# A Nanobody Against dTDP-4-dehydrorhamnose 3,5-Epimerase, One Change at a Time

There is a single phenylalanine in the patch this nanobody faces, held in a loop near the end of the target's chain between an aspartate and a valine. The target is dTDP-4-dehydrorhamnose 3,5-epimerase, an enzyme of bacterial rhamnose synthesis. All the structures and outcomes below are computed, not measured: they are what a structure prediction model expects, and real binding may differ.

Target sequence: MKITKTPINELIILEPKIFGDDRGYFIESFQEKWFIENISNTKFIQDNESKSSKGVLRGLHFQIPPFEQAKLVRVIEGEVLDVAVDLRKNSKTYGKHYSVILNSTNKKQFFVPRGFAHGFIVLSNTAIFSYKVDNLYSPSHDSGLAWNDEDLKIDWKINSSLIKLSEKDKIQSKFKDFVTPFS

Starting nanobody: QVQLQESGGGLVQPGGSLRLSCAASGDILEMTVSGWYRQAPGHQRELVAVKYSETVSGYTESVKGRFTISRDNARKMVYLQMNSLKPEDTAVYYCNAKVRYRRGGLIERGKYWGQGTQVTVSS

Predicted structure:
């Protein structure tokens, strides 16, 4: 497992070792003991999977304390741009974001700790997105920030007129009007 | 059909107090993230206070320690207690809330604004 640190400290990129030949490949996509010893004392309790078409954008999402979520995300098929925004009030990188291309070829994983907003956009015709979370979904604690926020200035790599959003993701708060619930 | 209605604004002396109320109407299951914003003449609307959950609230620095946001989800009410009022608190105050509500047997989500209530702190 290769570990790459990002400019935002607790955001970490993982690359599993790929074993294979002409018949296919094998990876150990996740090993809990190794992850806790080397990356974060985070215990993932649920795995989620979605399939989405090109231009679908999901984000920027977080859950309010005490239902914060850390995420370990990867792409099984296709390609996405994955984005995390640092929402920790006392962080030196508060309000900064980091973006990474995740696809089935590079097999990169992105670890996003608690206290970040998260989103992704599908760049391929379809993508199968898989992620682990350390806390359960809570509809009453679900919240977010606008994907197109003028202060965050996230480049989603697709013309904004072609981006497809849920109704929830159209009504998220602006960053300038945001008082973070995270420390 | 979700609507928010503010009340409790008015004229008050510096150092005085007011309590704003925001009533949500419609077939509402839950108010989730709720807040108060204000807009003074010639200024942009700004966040004053946010209620994220029963136990988590946030305040802009200029009101911290003086204002308290609260919510009664059973009654679909959001409140702003404003103490130690200053002339610079003079503005139209707007309630904002994200709600989960029923429409045609489905559960939907929306973000709504009230019409505003005037608060004037005269020196």
């Amino acid at each position: 497992m290769k570990i790459t640190k990002t400019p935002i400290n607790e955001l970490i990129i993982l690359e599993p070792k790929i074993f294979g030949d002409d018949r296919g490949y094998f990876i150990e996509s996740f090993q809990e003991k190794w992850f806790i010893e080397n990356i974060s004392n985070t215990k993932f309790i649920q795995d989620n999977e979605s399939k989405s078409s090109k231009g679908v954008l999901r984000g920027l999402h977080f859950q309010i304390p005490p239902f914060e979520q850390a995420k370990l995300v990867r792409v099984i098929e296709g390609e996405v741009l994955d984005v995390a925004v640092d929402l920790r009030k006392n962080s030196k990188t508060y309000g900064k974001h980091y973006s990474v291309i995740l696809n089935s070829t590079n097999k990169k994983q992105f670890f996003v700790p608690r206290g970040f907003a998260h989103g992704f956009i599908v760049l391929s015709n379809t993508a199968i997105f898989s992620y682990k979370v350390d806390n359960l979904y809570s509809p009453s604690h679900d919240s977010g920030l606008a994907w197109n926020d003028e202060d965050l200035k996230i480049d989603w790599k697709i013309n904004s007129s072609l981006i497809k959003l849920s109704e929830k993701d159209k009504i998220q708060s602006k960053f300038k009007d945001f008082v973070t619930p995270f420390s | 059909q979700v609507q928010l209605q503010e009340s409790g604004g008015g004229l008050v002396q510096p150092g005085g107090s007011l309590r704003l109320s925001c009533a949500a109407s419609g077939d509402i299951l839950e108010m989730t993230v709720s807040g108060w914003y204000r807009q003074a003449p010639g200024h942009q609307r700004e966040l004053v206070a946010v209620k994220y959950s029963e136990t988590v609230s946030g305040y802009t620095e200029s009101v911290k320690g003086r204002f308290t946001i609260s919510r009664d989800n059973a009654r679909k009410m959001v409140y702003l207690q404003m103490n130690s009022l200053k002339p610079e608190d003079t503005a139209v105050y707007y309630c904002n809330a994200k709600v989960r509500y029923r429409r045609g047997g489905l559960i939907e989500r929306g973000k709504y604004w009230g019409q505003g209530t005037q608060v004037t702190v005269s020196s």

Residues are numbered sequentially along each chain, not by an antibody scheme. The phenylalanine is the target's Phe178. In the starting model, the binder works on its neighbors: framework residues Tyr37 and Leu47 pack on Asp177, and Leu47 also reaches Val179. Tyr52, in CDR2, packs on Ile64, Val179 and Pro181, while its side chain hydrogen-bonds to the backbone of Val179. Around this lie more prolines (Pro65, Pro139), Ser140, and several lysines. The binder's CDR3 brings positive charges of its own, including Arg109, which pairs with Asp142 but also sits near Lys168.

Each mutant below is compared with the reference, meaning the best design so far.

## Val50Ile + Tyr52His

Both changes are in CDR2. Val50 only grazes the target's Val179; Tyr52 packs on Ile64, Val179 and Pro181 and hydrogen-bonds to Val179's backbone. With respect to the target, does this mutant bind more tightly than the reference?

Result: No; predicted binding is much weaker. The model finds no placement it trusts, so there are no new contacts to describe. Histidine is smaller than tyrosine and may not fill the same space, though the two changes cannot be separated. The reference stays.

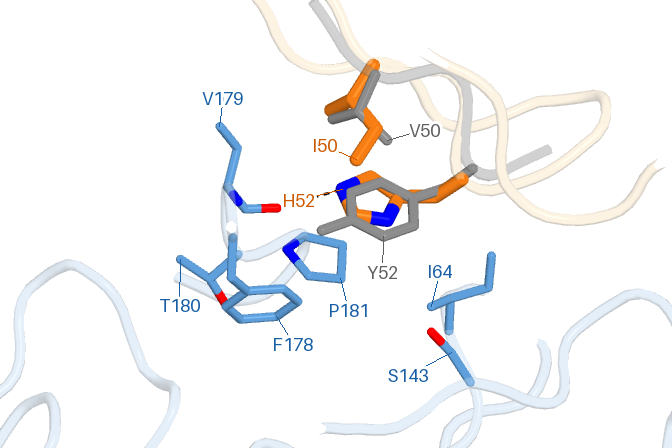
Close-up of Tyr52His and Val50Ile with target residues Ile64, Val179 and Pro181 among those drawn; the old side chains are gray, the new ones orange and the target's residues blue. Dashes in these pictures mark polar contacts in a single prediction; the text counts only contacts that most of the models share.

## Thr32Leu + Tyr52Lys

Thr32, in CDR1, lightly touches the target's Ser140. Tyr52 has the packing and hydrogen bond just described. My supervisor asked me to check this one: is the mutant a better binder than the reference?

Result: No, it is predicted to be a much poorer binder. Again no reliable pose emerges. Lysine lacks an aromatic ring and brings a charge to a largely nonpolar pocket, a plausible cause, but Thr32Leu may contribute. The reference is unchanged.

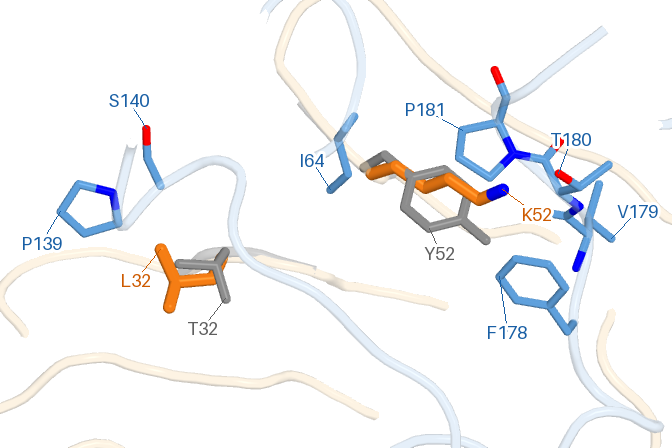
Close-up of Tyr52Lys and Thr32Leu, laid onto the earlier design's pose, with target residues Ile64, Ser140, Val179 and Pro181 among those drawn.

## Tyr52Leu

This time Tyr52 changes alone, with the same contacts at stake. True or false: Tyr52Leu would boost the binder's affinity for the target.

Result: False; predicted affinity goes down sharply. The model cannot settle on a binding arrangement. Because this is a single change, the loss belongs to position 52. Leucine is nonpolar, but it has neither the ring nor a side chain able to hydrogen-bond, which probably matters here. The reference stays.

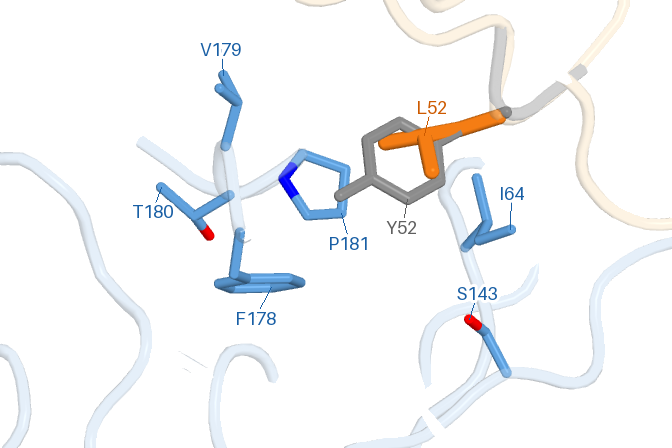
Close-up of Tyr52Leu, laid onto the earlier design's pose, with target residues Ile64, Val179 and Pro181 among those drawn.

## Val56Ile + Arg100Phe

Val56, in CDR2, packs on the target's Ile64 and Pro181. Arg100, in CDR3, lightly touches Pro139. Could you be kind and say whether this mutant attaches to the target better than the reference?

Result: Yes, it is predicted to attach better. Ile56 now packs on Pro65 and Pro181, and Phe100 packs on Pro139 and Ser140. Elsewhere, Glu30 loses its packing on Ser140 and Arg109 its packing on Lys168. A likely reason is that larger nonpolar side chains suit these prolines, though the pair shares the credit. Both changes carry forward into the new reference.

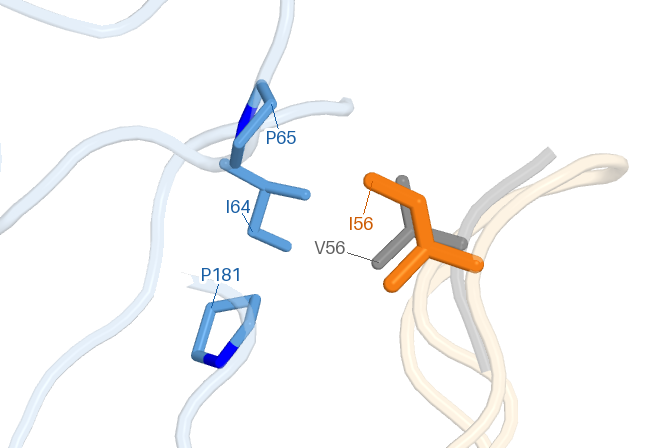
Close-up of Val56Ile with target residues Ile64, Pro65 and Pro181.

## Ser53Thr + Arg103Asp + Arg109Tyr

Ser53 (CDR2) and Arg103 (CDR3) have no steady contact with the target. Arg109 (CDR3) hydrogen-bonds to the target's Tyr137 but sits near Lys168, positive beside positive. How does this mutant bind compared with the reference?

Result: It is expected to bind much as the reference does. Thr53 grazes Ile64, Pro65 and His141, Asp103 still touches nothing steadily, and Tyr109 only brushes Tyr137. Losing a hydrogen bond and relieving a charge clash may roughly cancel. The reference stays.

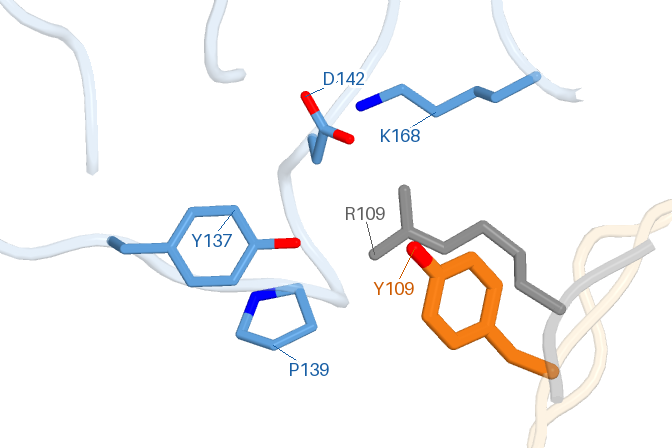
Close-up of Arg109Tyr with target residues Tyr137, Pro139, Asp142 and Lys168.

## Ser53Thr + Lys111Ser

Ser53 again starts without steady contact. Lys111, in CDR3, packs on the target's Ile171 and hydrogen-bonds to Ser173. Does this mutant bind the target more tightly than the reference?

Result: No, predicted binding is essentially unchanged. Thr53 makes the same slight contacts as before, Ser111 keeps only a light touch on Ile171, and the binder's Lys98 loses a hydrogen bond to Asp142's backbone. The contacts alone do not explain why these losses cost so little. The reference stays.

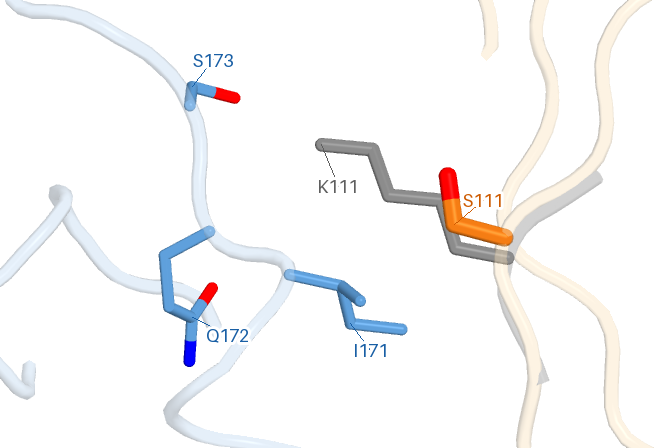
Close-up of Lys111Ser with target residues Ile171, Gln172 and Ser173.

## Thr32Asn + Tyr52Arg + Phe100Ser

In the current reference, Thr32 packs on the target's Ser140, Tyr52 packs on Ile64 and Pro181 and hydrogen-bonds to Val179's backbone, and Phe100 packs on Pro139 and Ser140. Is this mutant a better binder than the reference?

Result: No, it is predicted to be a far poorer one. No dependable pose is found. Arginine puts charge where an aromatic ring sat, and serine gives up most of phenylalanine's nonpolar surface; either could be responsible. The reference stays.

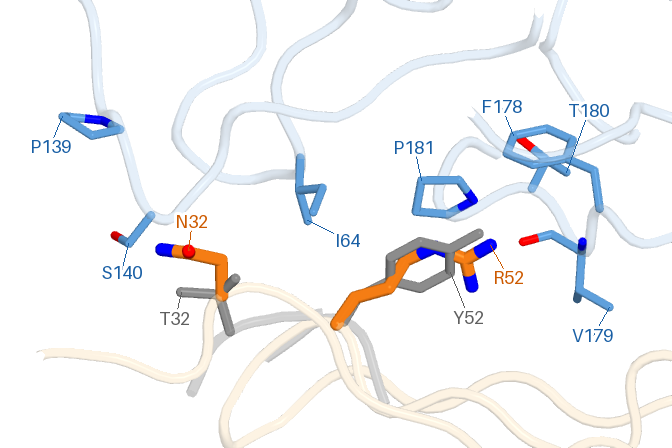
Close-up of Tyr52Arg and Thr32Asn, laid onto the earlier design's pose, with target residues Ile64, Ser140, Val179 and Pro181 among those drawn.

## Gly58Thr + Tyr59Met + Phe100His

Gly58 and Tyr59, both in CDR2, lightly touch the target's Val179, while Phe100 packs on Pro139 and Ser140. True or false: these changes would boost the binder's affinity for the target.

Result: False; predicted affinity drops steeply. The model has no trustworthy pose to offer. Histidine is more polar than phenylalanine and may suit Pro139 less well, but three changes arrived together and none can be singled out. The reference stays.

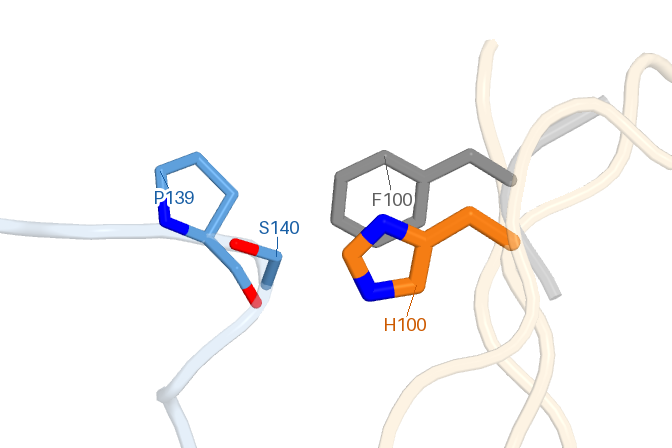
Close-up of Phe100His with target residues Pro139 and Ser140.

## Tyr52Phe + Phe100His

Tyr52 packs on the target's Ile64 and Pro181 and hydrogen-bonds to Val179's backbone; Phe100 packs on Pro139 and Ser140. Does this mutant attach to the target better than the reference?

Result: No, it is expected to attach far less well, again without a pose the model stands behind. Phenylalanine keeps tyrosine's ring but cannot make the side-chain hydrogen bond, so that bond may matter. Phe100His clouds the reading. The reference stays.

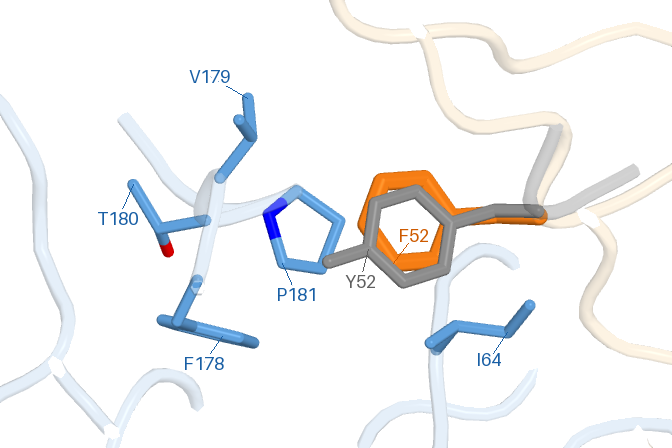
Close-up of Tyr52Phe with target residues Ile64, Val179 and Pro181 among those drawn.

## Val50Trp + Tyr52Met + Phe100Trp

Val50 grazes the target's Val179. Tyr52 and Phe100 hold the same contacts as in the previous mutant's reference. Describe how this mutant binds the target compared with the reference.

Result: It is predicted to bind much more weakly, with no credible placement. Tryptophan is far bulkier than valine and may not fit at 50, while methionine loses both the ring and the hydrogen bond at 52. The changes cannot be untangled. The reference stays.

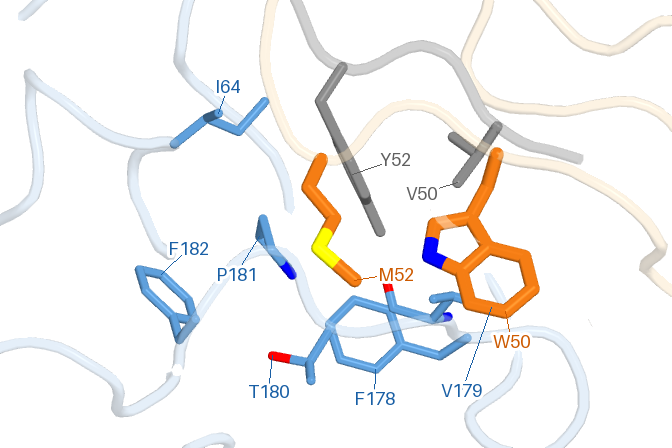
Close-up of Tyr52Met and Val50Trp, laid onto the earlier design's pose, with target residues Ile64, Val179 and Pro181 among those drawn.

## Val50Thr + Tyr59Phe + Phe100Val

Val50 and Tyr59 each touch the target's Val179 lightly, and Phe100 packs on Pro139 and Ser140. Tyr52 is left alone. Does this mutant bind more tightly than the reference?

Result: No; predicted binding is much weaker, and the pose is lost. Valine is nonpolar but much smaller than phenylalanine, so reduced packing at Pro139 is one possible cause among three changes. The reference stays.

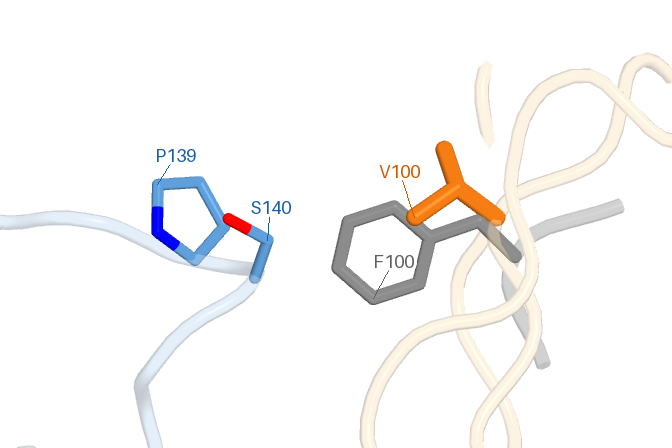
Close-up of Phe100Val with target residues Pro139 and Ser140.

## Thr32Gln + Ile56Trp

Thr32, in CDR1, packs on the target's Ser140. Ile56, in CDR2, packs on Pro65 and Pro181. Is this mutant a better binder than the reference?

Result: No, it is predicted to be a much poorer binder, and the model cannot place it with confidence. Both new side chains are considerably larger, so crowding is a reasonable guess, at either position or both. The reference stays.

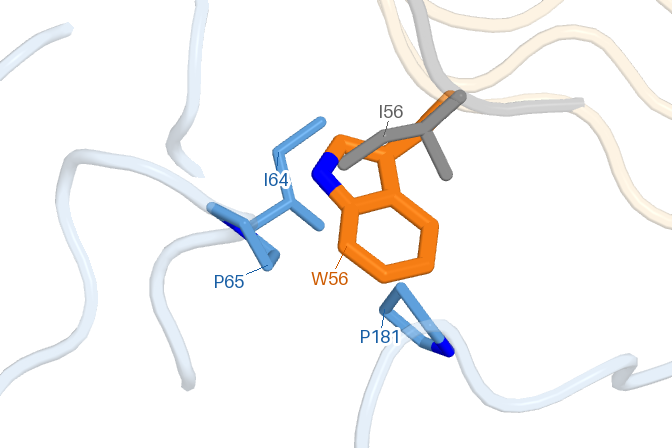
Close-up of Ile56Trp with target residues Ile64, Pro65 and Pro181.

## Val33Thr + Ser53Thr

Val33, in CDR1, lightly touches the target's Ile64, and Ser53 has no steady contact. True or false: these changes would boost the binder's affinity for the target.

Result: True, predicted affinity goes up. Yet Thr33 touches Ile64 as lightly as valine did, and Thr53 adds only faint contacts with Ile64, Pro65 and His141. These contacts hardly account for the gain, and neither change can claim it. Both carry forward into the new reference.

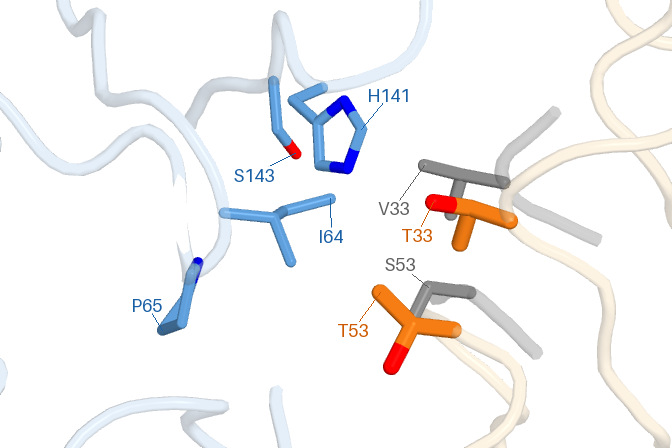
Close-up of Ser53Thr and Val33Thr with target residues Ile64, Pro65, His141 and Ser143.

## Glu108Lys + Arg109Tyr

Both residues are in CDR3. Glu108 has no steady contact, while Arg109 hydrogen-bonds to the target's Tyr137. Does this mutant attach to the target better than the reference?

Result: No, it is expected to attach less well. Lys108 still makes no steady contact, and Tyr109 merely brushes Pro139. The lost hydrogen bond, with little in return, is a likely reason. The reference stays.

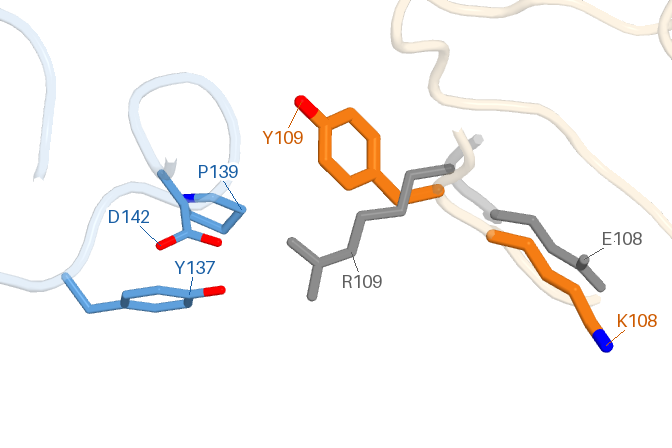
Close-up of Arg109Tyr and Glu108Lys with target residues Tyr137, Pro139 and Asp142.

## Ser34Thr + Arg109Tyr

Ser34, in CDR1, has no steady contact with the target, and Arg109 again hydrogen-bonds to Tyr137. How does this mutant bind compared with the reference?

Result: It is predicted to bind more weakly. Thr34 remains without steady contact, and Tyr109 now only grazes Asp142. As before, a hydrogen bond seems to have been traded for very little. The reference stays.

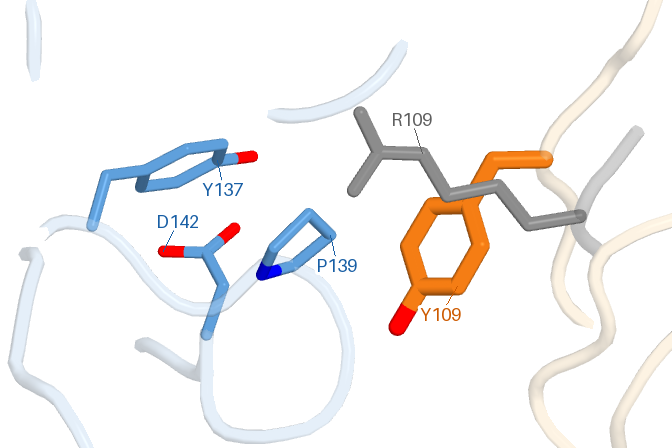
Close-up of Arg109Tyr with target residues Tyr137, Pro139 and Asp142.

## Glu30Tyr + Thr32Ser + Ser34Thr

All three changes are in CDR1. Glu30 lightly touches the target's Ser140, Thr32 packs on it, and Ser34 has no steady contact. Does this mutant bind more tightly than the reference?

Result: Yes, it is predicted to bind more tightly. Tyr30 now packs on Ser140, Ser32 keeps its packing there, and Thr34 still lacks steady contact. Tyrosine's larger surface may help, but the three changes share the credit. All carry forward into the new reference.

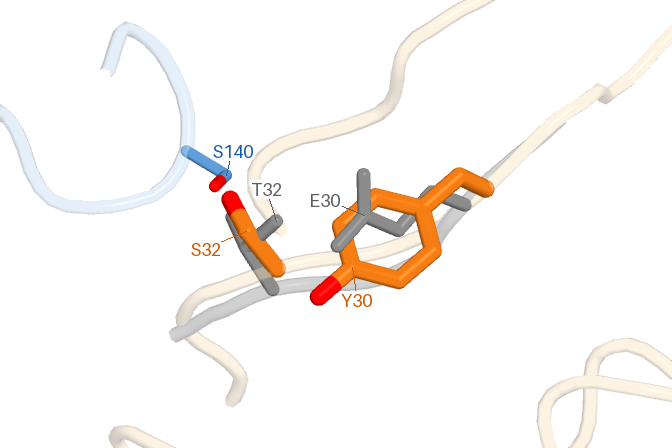
Close-up of Thr32Ser and Glu30Tyr with target residue Ser140.

## Arg109Trp

In the current reference, Arg109 no longer hydrogen-bonds to Tyr137 and only brushes the target's Pro139. Is this mutant a better binder than the reference?

Result: Yes, it is predicted to be the better binder, and this single change earns the gain. Trp109 packs on Lys168, and Lys111 packs on Ile171 again, although Leu47 loses its packing on Val179. Tryptophan offers a large aromatic surface without arginine's positive charge, which probably suits a lysine neighbor. The change carries forward.

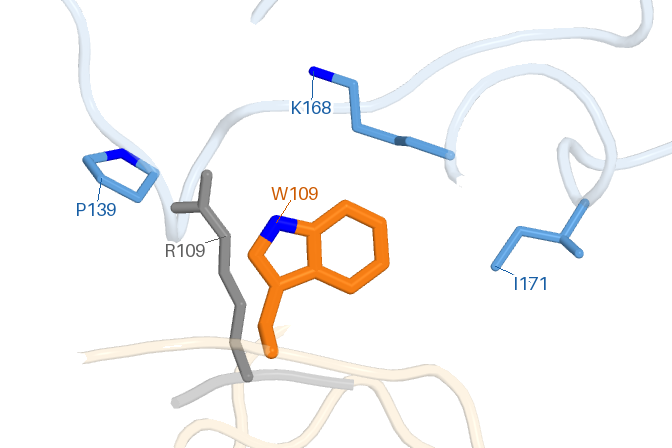
Close-up of Arg109Trp with target residues Pro139, Lys168 and Ile171.

## The final design

The last mutant is the best of the series, and it is predicted to be far better than the starting nanobody. It carries Glu30Tyr, Thr32Ser, Val33Thr, Ser34Thr, Ser53Thr, Val56Ile, Arg100Phe and Arg109Trp.

Final nanobody: QVQLQESGGGLVQPGGSLRLSCAASGDILYMSTTGWYRQAPGHQRELVAVKYTETISGYTESVKGRFTISRDNARKMVYLQMNSLKPEDTAVYYCNAKVFYRRGGLIEWGKYWGQGTQVTVSS

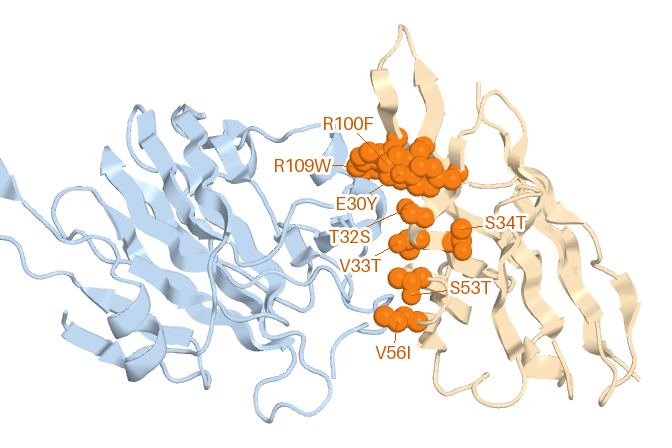
The whole final complex, with the target in pale blue, the binder in pale orange and the side chains that differ from the start shown as orange spheres.

## What this target wants from a binder

The predictions favor keeping Tyr52. Its side chain packs on the target's Ile64 and Pro181 and hydrogen-bonds to Val179's backbone. Leucine alone loses the pose, and histidine, lysine, arginine, phenylalanine and methionine all fail in company with other changes. A ring that can also hydrogen-bond seems the safest choice.

Two nonpolar contacts flank it. Position 56 favors a medium-sized side chain: isoleucine packs on Pro65 and Pro181, while tryptophan appears in a failed pair. Position 100 favors phenylalanine against Pro139 and Ser140; serine, histidine, tryptophan and valine all appear in failed mutants, though never alone.

Near Ser140, position 32 seems to prefer something small and polar. Serine is in the final design, while leucine, asparagine and glutamine each appear in failed combinations. Tyr30 came in with a gain, but it is not among the main contacts of the final model, so its value is uncertain. Val50, beside Val179, is best left alone: isoleucine, tryptophan and threonine there all accompany large losses.

At position 109, beside Lys168, tryptophan has the clearest support, while tyrosine is level at best. Lys98 and Lys111 still contribute hydrogen bonds, to the backbones of Pro139 and Asp142 and of Ile171 respectively, so positive charge is not ruled out everywhere. Still, it deserves care near the target's lysines: the binder's Lys64 remains close to Lys89, a pairing left untested here.